Q: The target is the DUF1795 domain-containing protein from Variovorax paradoxus, in a stretch that may be one domain of it: MKLEHGVTINMPVDWIPSNSAGRQAMLGKMMSTSGDAERIARGESTTTTLLARHVGPQPFGTSVRIVSQPHNASEINITTVTEDDLRAYSKQAETLMSNTLRSLNMELLKLSPLRRVKLAGRPALFSEAVETTPRGNLYVRQYIVATSDHNFRVTFHMQDSERATWMPMVELMERSIKLAD
The binder is a two-helix minibinder, and its starting sequence is the first baseline: MSEEEKELIELYKKAVKALKKSMDEVEKKFKDLSDSPNYKTLIKGLYSFDKRVLDVVEDMMEYL

Here is the predicted structure of the unmutated complex.
């Protein structure tokens, strides 16, 4: 599957991009009722390049999302950020995410420190999380990876109790991601 | 509009407010480092992590 900004990913047959007219109407309502506060919170020029979900029996939270954002390549250098910087970022991320989730009557049960991995043959930052929601506990895998022109967040999530079911497909998708410069 | 849809819209509004509060808190904490190139990178990185909370609420609406 070819996406904007030179991203490709192999989608399993039972995973479909979100493109429902009803969902688009709902997202429009959310944007309209959120007003200026939502735009400020999203104040960067971000684009959801992919949102896809599994089509099977309706367990909430089995999805893949790729979000892109233009960047100056000199702003973030994943290969040269120090381990001390990563430790400091991870502590701040855990605190901020815990506070944000608690404001929503949710809890951050676990957040792994950011660590260096490879994605699409490139240096990437990776973290795992488990968080509560009204619809069950989510296991989340998140990558931050860049090309010369864009930053990408690649996020997989699934019900925490269903990891064994979804991880084989998620690993295939992760290994299939390619980024072109 | 269903009661479940109304609940998710209100949750989304709360998430936007919480993210703005997080932004203000981070900026206060790193105010003395505002001239550093690392400050802008740190702020953007922290926002990227915290912003995922909106994605969770949006994904809940996919299953209504």
């Amino acid at each position: 599957m070819k996406l904007e900004h030179g991203v490709t990913i192999n989608m399993p047959v039972d995973w479909i991009p979100s493109n429902s007219a009803g969902r688009q109407a709902m997202l429009g309502k959310m944007m309209s009722t959120s007003g200026d506060a939502e735009r400020i919170a999203r104040g960067e020029s971000t684009t959801t390049t992919l949102l896809a979900r599994h089509v099977g029996p309706q367990p909430f939270g089995t999805s893949v999302r790729i979000v892109s954002q233009p960047h100056n390549a000199s702003e973030i250098n994943i290969t040269t950020v120090t381990e001390d910087d990563l430790r400091a970022y991870s502590k701040q991320a855990e605190t901020l995410m815990s506070n944000t989730l608690r404001s929503l009557n949710m809890e951050l049960l676990k957040l792994s420190p950011l660590r260096r991995v490879k994605l699409a043959g490139r240096p990437a930052l990776f973290s795992e999380a488990v968080e509560t929601t009204p619809r069950g506990n989510l296991y989340v895998r998140q990558y931050i990876v860049a090309t010369s022109d864009h930053n990408f967040r690649v996020t997989f999530h699934m019900q925490d109790s269903e990891r064994a079911t979804w991880m084989p497909m998620v690993e295939l998708m992760e290994r299939s991601i390619k980024l072109a410069d | 509009m269903s009661e479940e849809e109304k609940e998710l819209i209100e949750l989304y509004k709360k998430a936007v407010k919480a993210l703005k509060k997080s932004m203000d808190e981070v900026e206060k904490k790193f105010k003395d480092l505002s001239d550093s190139p690392n400050y802008k990178t740190l702020i953007k990185g922290l926002y990227s992590f915290d912003k995922r909370v909106l994605d969770v609420v949006e994904d809940m609406m996919e299953y209504l």
Every structure here is computed, and every verdict on binding comes from a predicted interface score, not a measurement. The first mutant has three replacements: glutamate 5 to glutamine, lysine 13 to valine and lysine 51 to methionine. In the baseline, Glu5 packs against the target's Met26 and Lys13 against its Thr33. Lys51 pairs with the target's Glu44 but also lies close to Arg42, a like charge. Is this mutant predicted to bind more tightly or more loosely than the baseline?

A: Neither; it is predicted to bind about as well, so the baseline stays. Gln5 and Val13 keep their neighbors, and Met51 packs on the target's Ala41 and Arg42. Losing the pairing with Glu44 may be offset by removing the like charge beside Arg42.

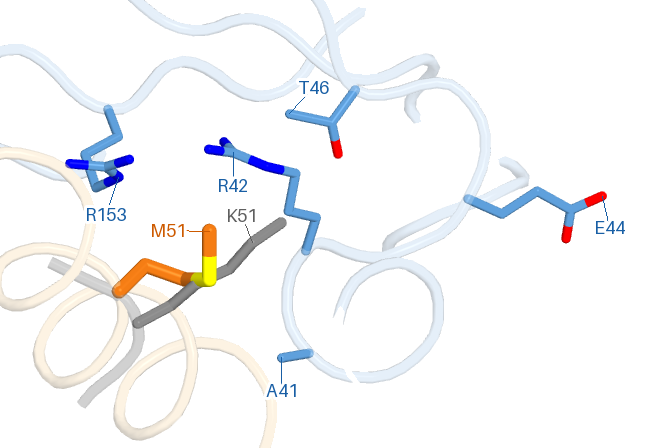
Lysine 51 to methionine, with the old side chain gray, the new one orange, and the target's Ala41, Arg42, Glu44, Thr46 and Arg153 blue. These views use one predicted model apiece and draw its polar contacts as dashes; only those that persist from model to model count as bonds in the text.

Q: The next mutant combines lysine 14 to serine with glutamate 62 to tyrosine. Lys14 only grazes the target's Leu104. Glu62, near the end of the second helix, hydrogen-bonds to Ser18 and packs on Leu51. Does the mutant gain or lose predicted affinity?

A: Neither; predicted affinity is conserved, and the baseline stands. Ser14 still only grazes Leu104, while Tyr62 packs on the target's Met26 and Arg53. The new aromatic packing probably makes up for the lost hydrogen bond.

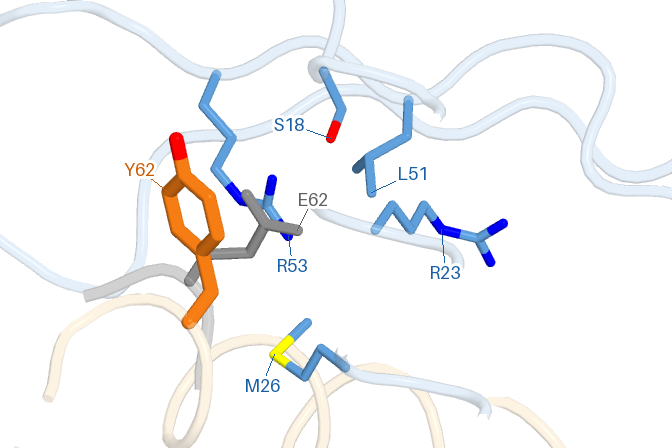
Glutamate 62 to tyrosine, near the target's Ser18, Arg23, Met26, Leu51 and Arg53.

Q: Now leucine 46 to histidine, aspartate 59 to glutamate and methionine 60 to isoleucine. Leu46 packs on the target's Gln92, Ala93 and Leu96. Asp59 pairs with Arg65 and hydrogen-bonds to Ser63 and His157. Met60 packs on Phe60, Thr133, Pro134 and Arg135. Could these give the binder a tighter hold?

A: No, the predicted hold is looser, and the baseline stays. His46 loses all that packing and keeps only a backbone hydrogen bond to Tyr89. Glu59 still pairs with Arg65 and now reaches Phe60, but Ile60 touches Phe60 alone. Putting a polar ring where leucine packed is a likely part of the cost, though the three changes can't be separated.

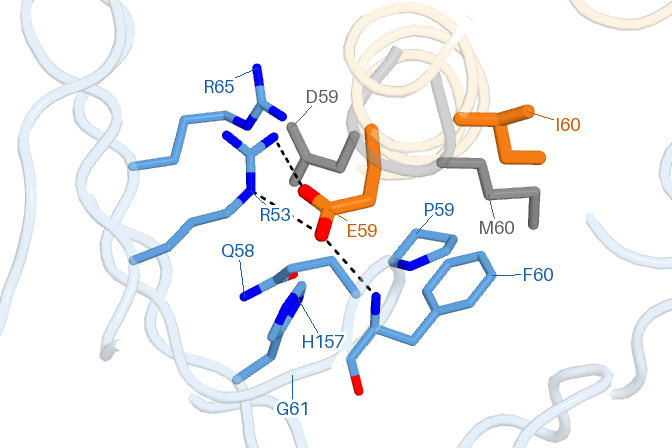
Aspartate 59 to glutamate and methionine 60 to isoleucine, near the target's Pro59, Phe60, Arg65 and His157.

Q: Claim: a mutant with lysine 51 to leucine, methionine 60 to valine and tyrosine 63 to serine is a better binder than the baseline. Tyr63 packs on the target's Arg53, Gln58, Pro59 and Phe60, and its side chain hydrogen-bonds to the backbone of Thr62. Lys51 and Met60 have the contacts already described. Agree?

A: Disagree; it is predicted to bind worse, and the baseline stays. The model doesn't place the new side chains reliably, so their contacts can't be read. Still, serine has no aromatic ring to replace tyrosine's broad packing, which may explain part of the loss.

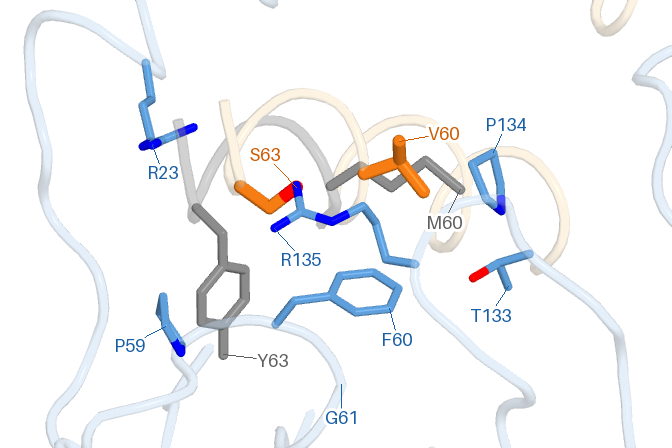
Tyrosine 63 to serine and methionine 60 to valine, near the target's Phe60, Thr133, Pro134 and Arg135.

Q: Next come leucine 8 to isoleucine, leucine 19 to phenylalanine and glutamate 62 to leucine. Leu8 grazes the target's Arg135, Leu19 packs on Ala41, and Glu62 touches Ser18 and Leu51 as before. Will the target be bound less tightly?

A: No, about equally tightly by prediction, so the baseline is unchanged. Ile8 makes only slight contact with Met30 and Arg135, Phe19 packs on Ile40 instead of Ala41, and Leu62 keeps Leu51 but loses Ser18. Greasy contact is largely preserved, which probably balances the lost hydrogen bond.

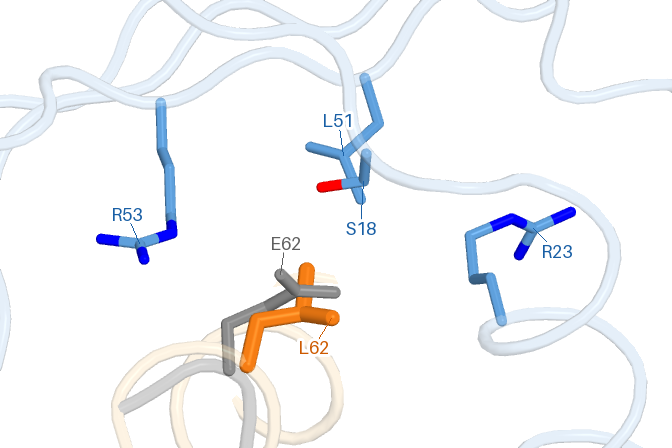
Glutamate 62 to leucine, near the target's Ser18, Arg23, Leu51 and Arg53.

Q: This mutant has glycine 45 to isoleucine, arginine 52 to glutamine and leucine 64 to valine. Gly45 has no steady contact with the target, Arg52 pairs with Glu131 and packs on Val140, and Leu64 grazes Arg135. Is it predicted to bind more tightly or more loosely?

A: Far more tightly, by prediction, and all three replacements carry forward into a new baseline. Ile45 packs on the target's Tyr89 and Leu125. Gln52 gives up the salt bridge but keeps Val140, adds Gln142 and hydrogen-bonds to His157. Val64 still makes only slight contact. New greasy packing from a position that had no side chain is a plausible contributor, but no mutant isolates it.

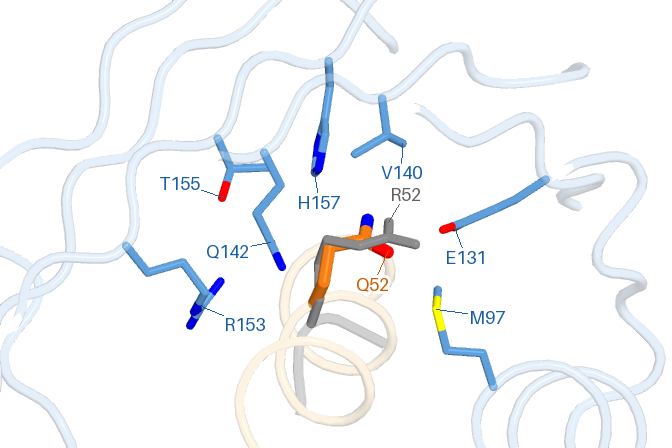
Arginine 52 to glutamine, near the target's Glu131, Val140, Gln142 and His157.

Q: On that baseline, take glutamate 4 to phenylalanine, valine 26 to alanine and phenylalanine 49 to methionine. Glu4 pairs with the target's Arg135, Val26 packs on Leu96, and Phe49 sits among Ala93, Met97, Leu111, Leu114 and Ser127. Does the mutant gain or lose affinity?

A: It is predicted to lose affinity, so the baseline stays. Phe4 only grazes Arg135, Ala26 still reaches Leu96, and Met49 keeps its greasy neighbors but not Ser127. The lost charge pairing and the loss of an aromatic ring may both matter; the mutant can't apportion the blame.

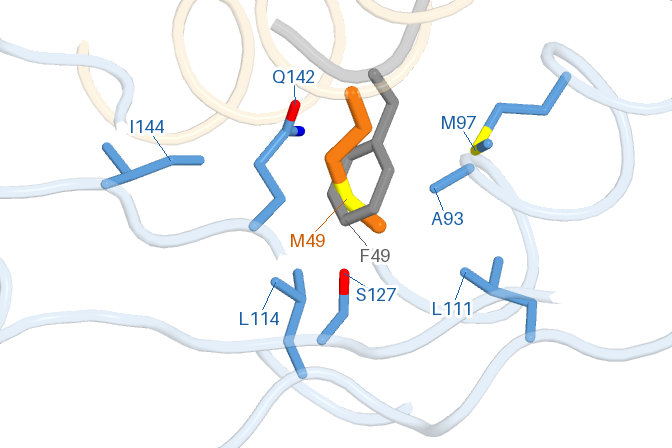
Phenylalanine 49 to methionine, near the target's Ala93, Met97, Leu111, Leu114 and Ser127.

Q: Could glutamate 4 to aspartate with lysine 13 to arginine tighten the hold? Glu4 pairs with the target's Arg135, and Lys13 has no steady contact in this baseline.

A: No, the predicted hold stays similar, and so does the baseline. Asp4, one carbon shorter, only grazes Arg135, while Arg13 hydrogen-bonds to Thr33. That gain may offset the weakened pairing.

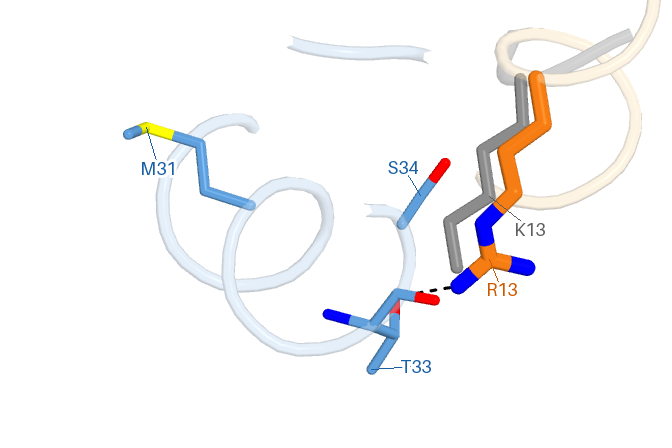
Lysine 13 to arginine, near the target's Met31, Thr33 and Ser34.

Q: Claim: asparagine 38 to tyrosine with isoleucine 43 to arginine makes a better binder. Asn38, at the start of the second helix, hydrogen-bonds to the target's Asp85; Ile43 has no steady contact. Agree?

A: Agree; it is predicted to bind better, and both replacements join the baseline. Tyr38 packs on the target's Asp85 and Tyr89, with a backbone hydrogen bond to Tyr89, and Arg43 pairs with Glu44. Added aromatic packing and a matched charge both suit their surroundings, though their shares are unknown.

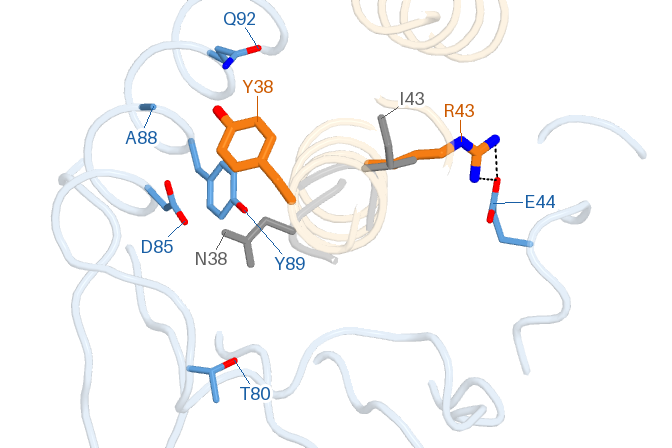
Asparagine 38 to tyrosine and isoleucine 43 to arginine, near the target's Glu44, Asp85 and Tyr89.

Q: Now glutamate 5 to lysine, lysine 29 to tyrosine and tyrosine 38 to lysine. Glu5 packs on the target's Met26 and pairs with its Lys29. The binder's own Lys29 grazes Gln92, and Tyr38 has the contacts just described. Will the target be bound less tightly?

A: Yes, far less tightly by prediction, and the baseline stays. Lys5 loses steady contact, Tyr29 still grazes Gln92, and Lys38 pairs with Asp85 but no longer touches Tyr89. Lysine 5 faces a like charge on the target's Lys29, a probable part of the problem.

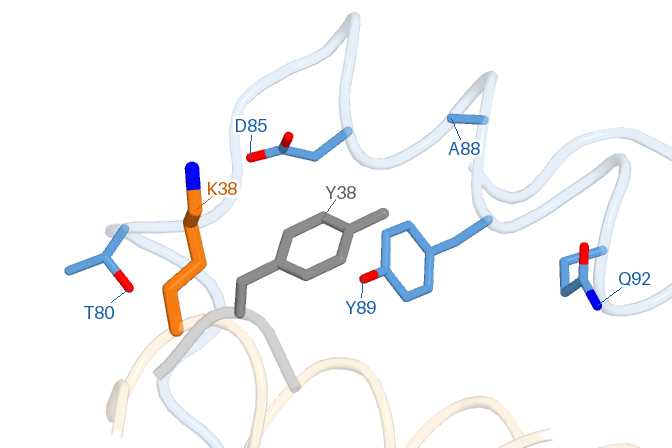
Tyrosine 38 to lysine, near the target's Asp85, Ala88, Tyr89 and Gln92.

Q: Next, lysine 51 to leucine, valine 56 to threonine and methionine 60 to asparagine. Lys51 now packs on the target's Arg153 despite the like charge, and Val56 packs on Phe60 and Leu138. Met60 packs on Phe60, Thr133 and Arg135, with a backbone hydrogen bond to Arg135. Tighter or looser than the baseline?

A: Much looser, by prediction; the baseline is kept. Leu51 moves to Ala41 and Arg42. Thr56 hydrogen-bonds to Glu131 and keeps Leu138 but loses Phe60, and Asn60 loses Thr133. Placing two more polar side chains around greasy Phe60 probably hurts.

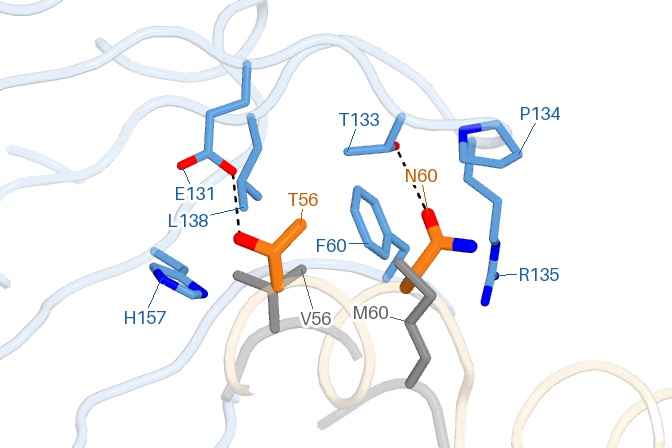
Methionine 60 to asparagine and valine 56 to threonine, near the target's Phe60, Glu131, Thr133, Arg135 and Leu138.

Q: Does methionine 60 to glutamine with glutamate 62 to leucine gain or lose affinity? Glu62 in this baseline pairs with the target's Arg23 and hydrogen-bonds to Ser18 and the backbone of Asn19. Met60 is as before.

A: It loses a great deal of predicted affinity, and the baseline stays. Gln60 keeps only Phe60, while Leu62 packs on Leu51 and Arg53. Leucine can't pair with Arg23, which may contribute alongside the reduced contact at position 60.

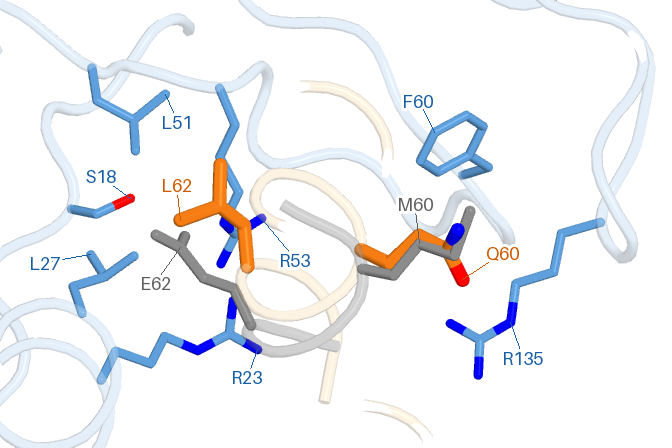
Glutamate 62 to leucine and methionine 60 to glutamine, near the target's Ser18, Arg23, Leu51, Phe60 and Arg135.

Q: Could isoleucine 9 to valine, alanine 15 to leucine and phenylalanine 30 to serine tighten the hold? Ile9 packs on the target's Met26 and Met30, Ala15 on Leu104, and Phe30 grazes Gln92.

A: No, the predicted hold is far looser, and the baseline remains. Yet Val9 and Leu15 keep the same neighbors, and Ser30 loses only a slight touch. The contacts don't explain so large a drop.

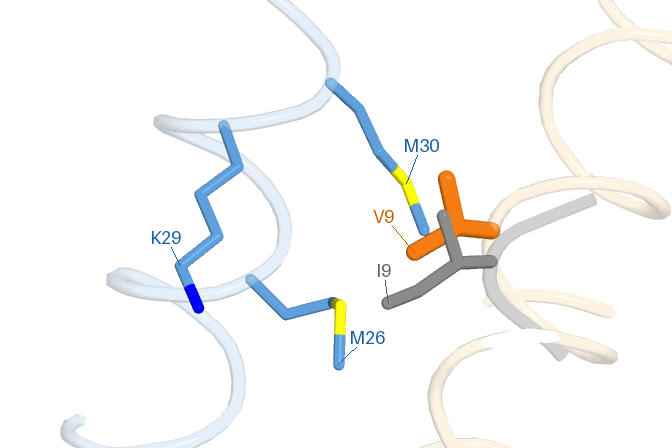
Isoleucine 9 to valine, near the target's Met26, Lys29 and Met30.

Q: Claim: methionine 60 to asparagine with methionine 61 to leucine improves the binder. Met60 has its usual contacts with Phe60, Thr133 and Arg135; Met61 packs on the target's Met26 and Met30. Agree?

A: Disagree; it is predicted to bind far worse, so the baseline holds. Leu61 keeps both methionines. Asn60 packs on Phe60 and hydrogen-bonds to its backbone, but loses Thr133 and Arg135. Asparagine's shorter, polar side chain is a likely factor.

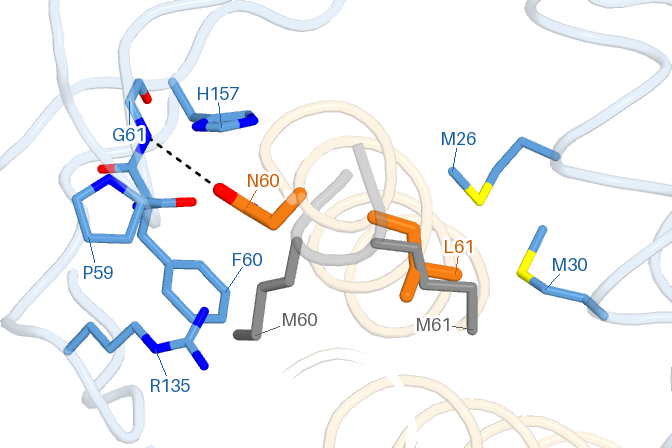
Methionine 60 to asparagine and methionine 61 to leucine, near the target's Met26, Met30, Phe60 and Arg135.

Q: Take isoleucine 9 to leucine, leucine 11 to alanine and lysine 44 to arginine. Ile9 packs on Met26 and Met30, and Leu11 on Leu104. Lys44 pairs with the target's Glu75, hydrogen-bonds to Gln69 and packs on Asn151. Is the target bound less tightly?

A: Yes, far less tightly by prediction, and the baseline stays. Leu9 keeps only Met30, Ala11 barely reaches Leu104, and Arg44 keeps Glu75 and Gln69 but not Asn151. Alanine is probably too small to fill leucine's place.

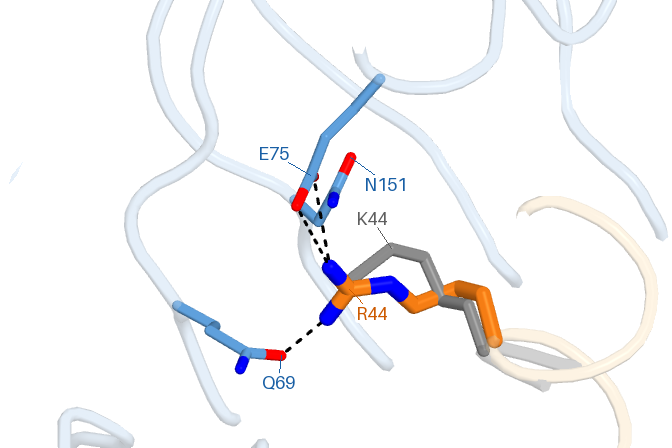
Lysine 44 to arginine, near the target's Gln69, Glu75 and Asn151.

Q: Now methionine 60 to asparagine with tyrosine 63 to threonine. Met60 is unchanged from before, and Tyr63 packs on the target's Arg53, Pro59 and Phe60. Tighter or looser?

A: Far looser, by prediction, with no change of baseline. Asn60 holds on to Phe60 and Arg135 but loses Thr133, and Thr63 only brushes Phe60. Threonine lacks the aromatic ring that covered this patch, a likely share of the loss.

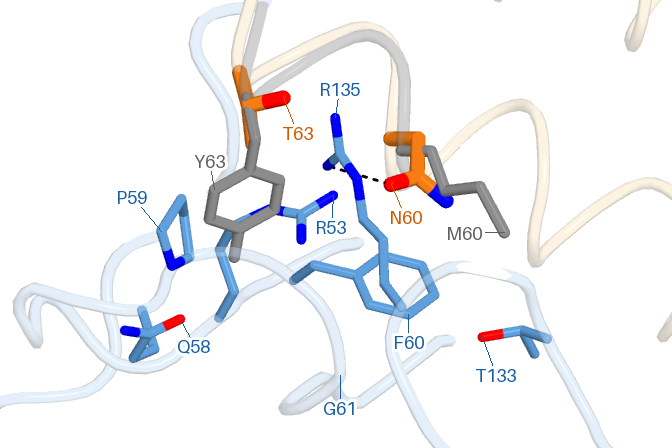
Tyrosine 63 to threonine and methionine 60 to asparagine, near the target's Arg53, Pro59, Phe60, Thr133 and Arg135.

Q: What of glutamate 5 to isoleucine, aspartate 55 to glutamine and methionine 60 to tryptophan? Glu5 pairs with the target's Lys29 and packs on Met26, Asp55 pairs with Arg65 and Arg153, and Met60 has its usual contacts. Does affinity rise or fall?

A: It falls far, by prediction, and the baseline stays. Ile5 has no steady contact, Gln55 still packs on Arg65 but without a salt bridge, and Trp60 packs on Phe60 and Pro134. Removing two negative charges that face positive target residues is a probable cause.

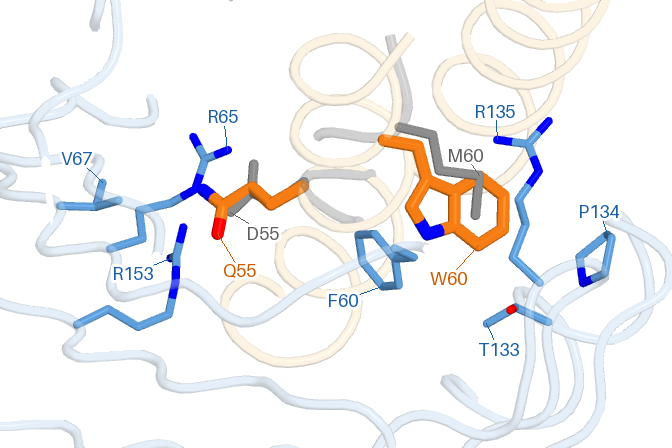
Methionine 60 to tryptophan and aspartate 55 to glutamine, near the target's Phe60, Arg65, Pro134, Arg135 and Arg153.

Q: Which design ends up best?

A: The one with tyrosine 38, arginine 43, isoleucine 45, glutamine 52 and valine 64, predicted to bind far better than the start: MSEEEKELIELYKKAVKALKKSMDEVEKKFKDLSDSPYYKTLRKILYSFDKQVLDVVEDMMEYV

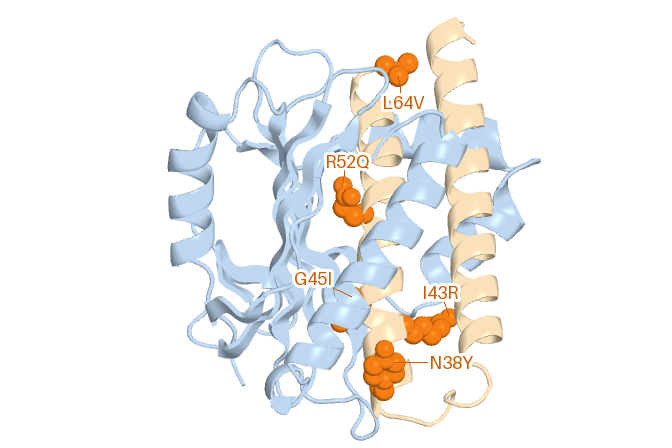
The whole final complex, target pale blue and binder pale orange, with the side chains that differ from the start as orange spheres.

Q: What does this target want from a binder?

A: The predictions favor a second helix that carries most of the interface. Near its start, they favor an aromatic at 38 beside Tyr89, arginine at 43 facing Glu44, and a greasy residue at 45. Leucine at 46 and phenylalanine at 49 suit the greasy surface around Ala93 and Met97. Toward its end, aspartate at 55 answers Arg65 and Arg153, and tyrosine at 63 covers Pro59 and Phe60. Methionine at 60 is the choice to keep: isoleucine, valine, asparagine, glutamine and tryptophan all appear only in losing mutants, though always with other changes.

On the first helix, greasy residues at 9 and 11 meet Met26, Met30 and Leu104. Glutamate at 5 suits Lys29; glutamine passed in the starting design, but lysine and isoleucine came with large predicted losses. Position 13 is tolerant, and position 62 accepted tyrosine or leucine early on, though leucine later appeared in a losing pair.

What to avoid, then, is positive charge near Lys29, polar or undersized side chains in greasy patches, and loss of the acids facing the arginines. Because replacements were always combined, these remain leanings rather than proven rules.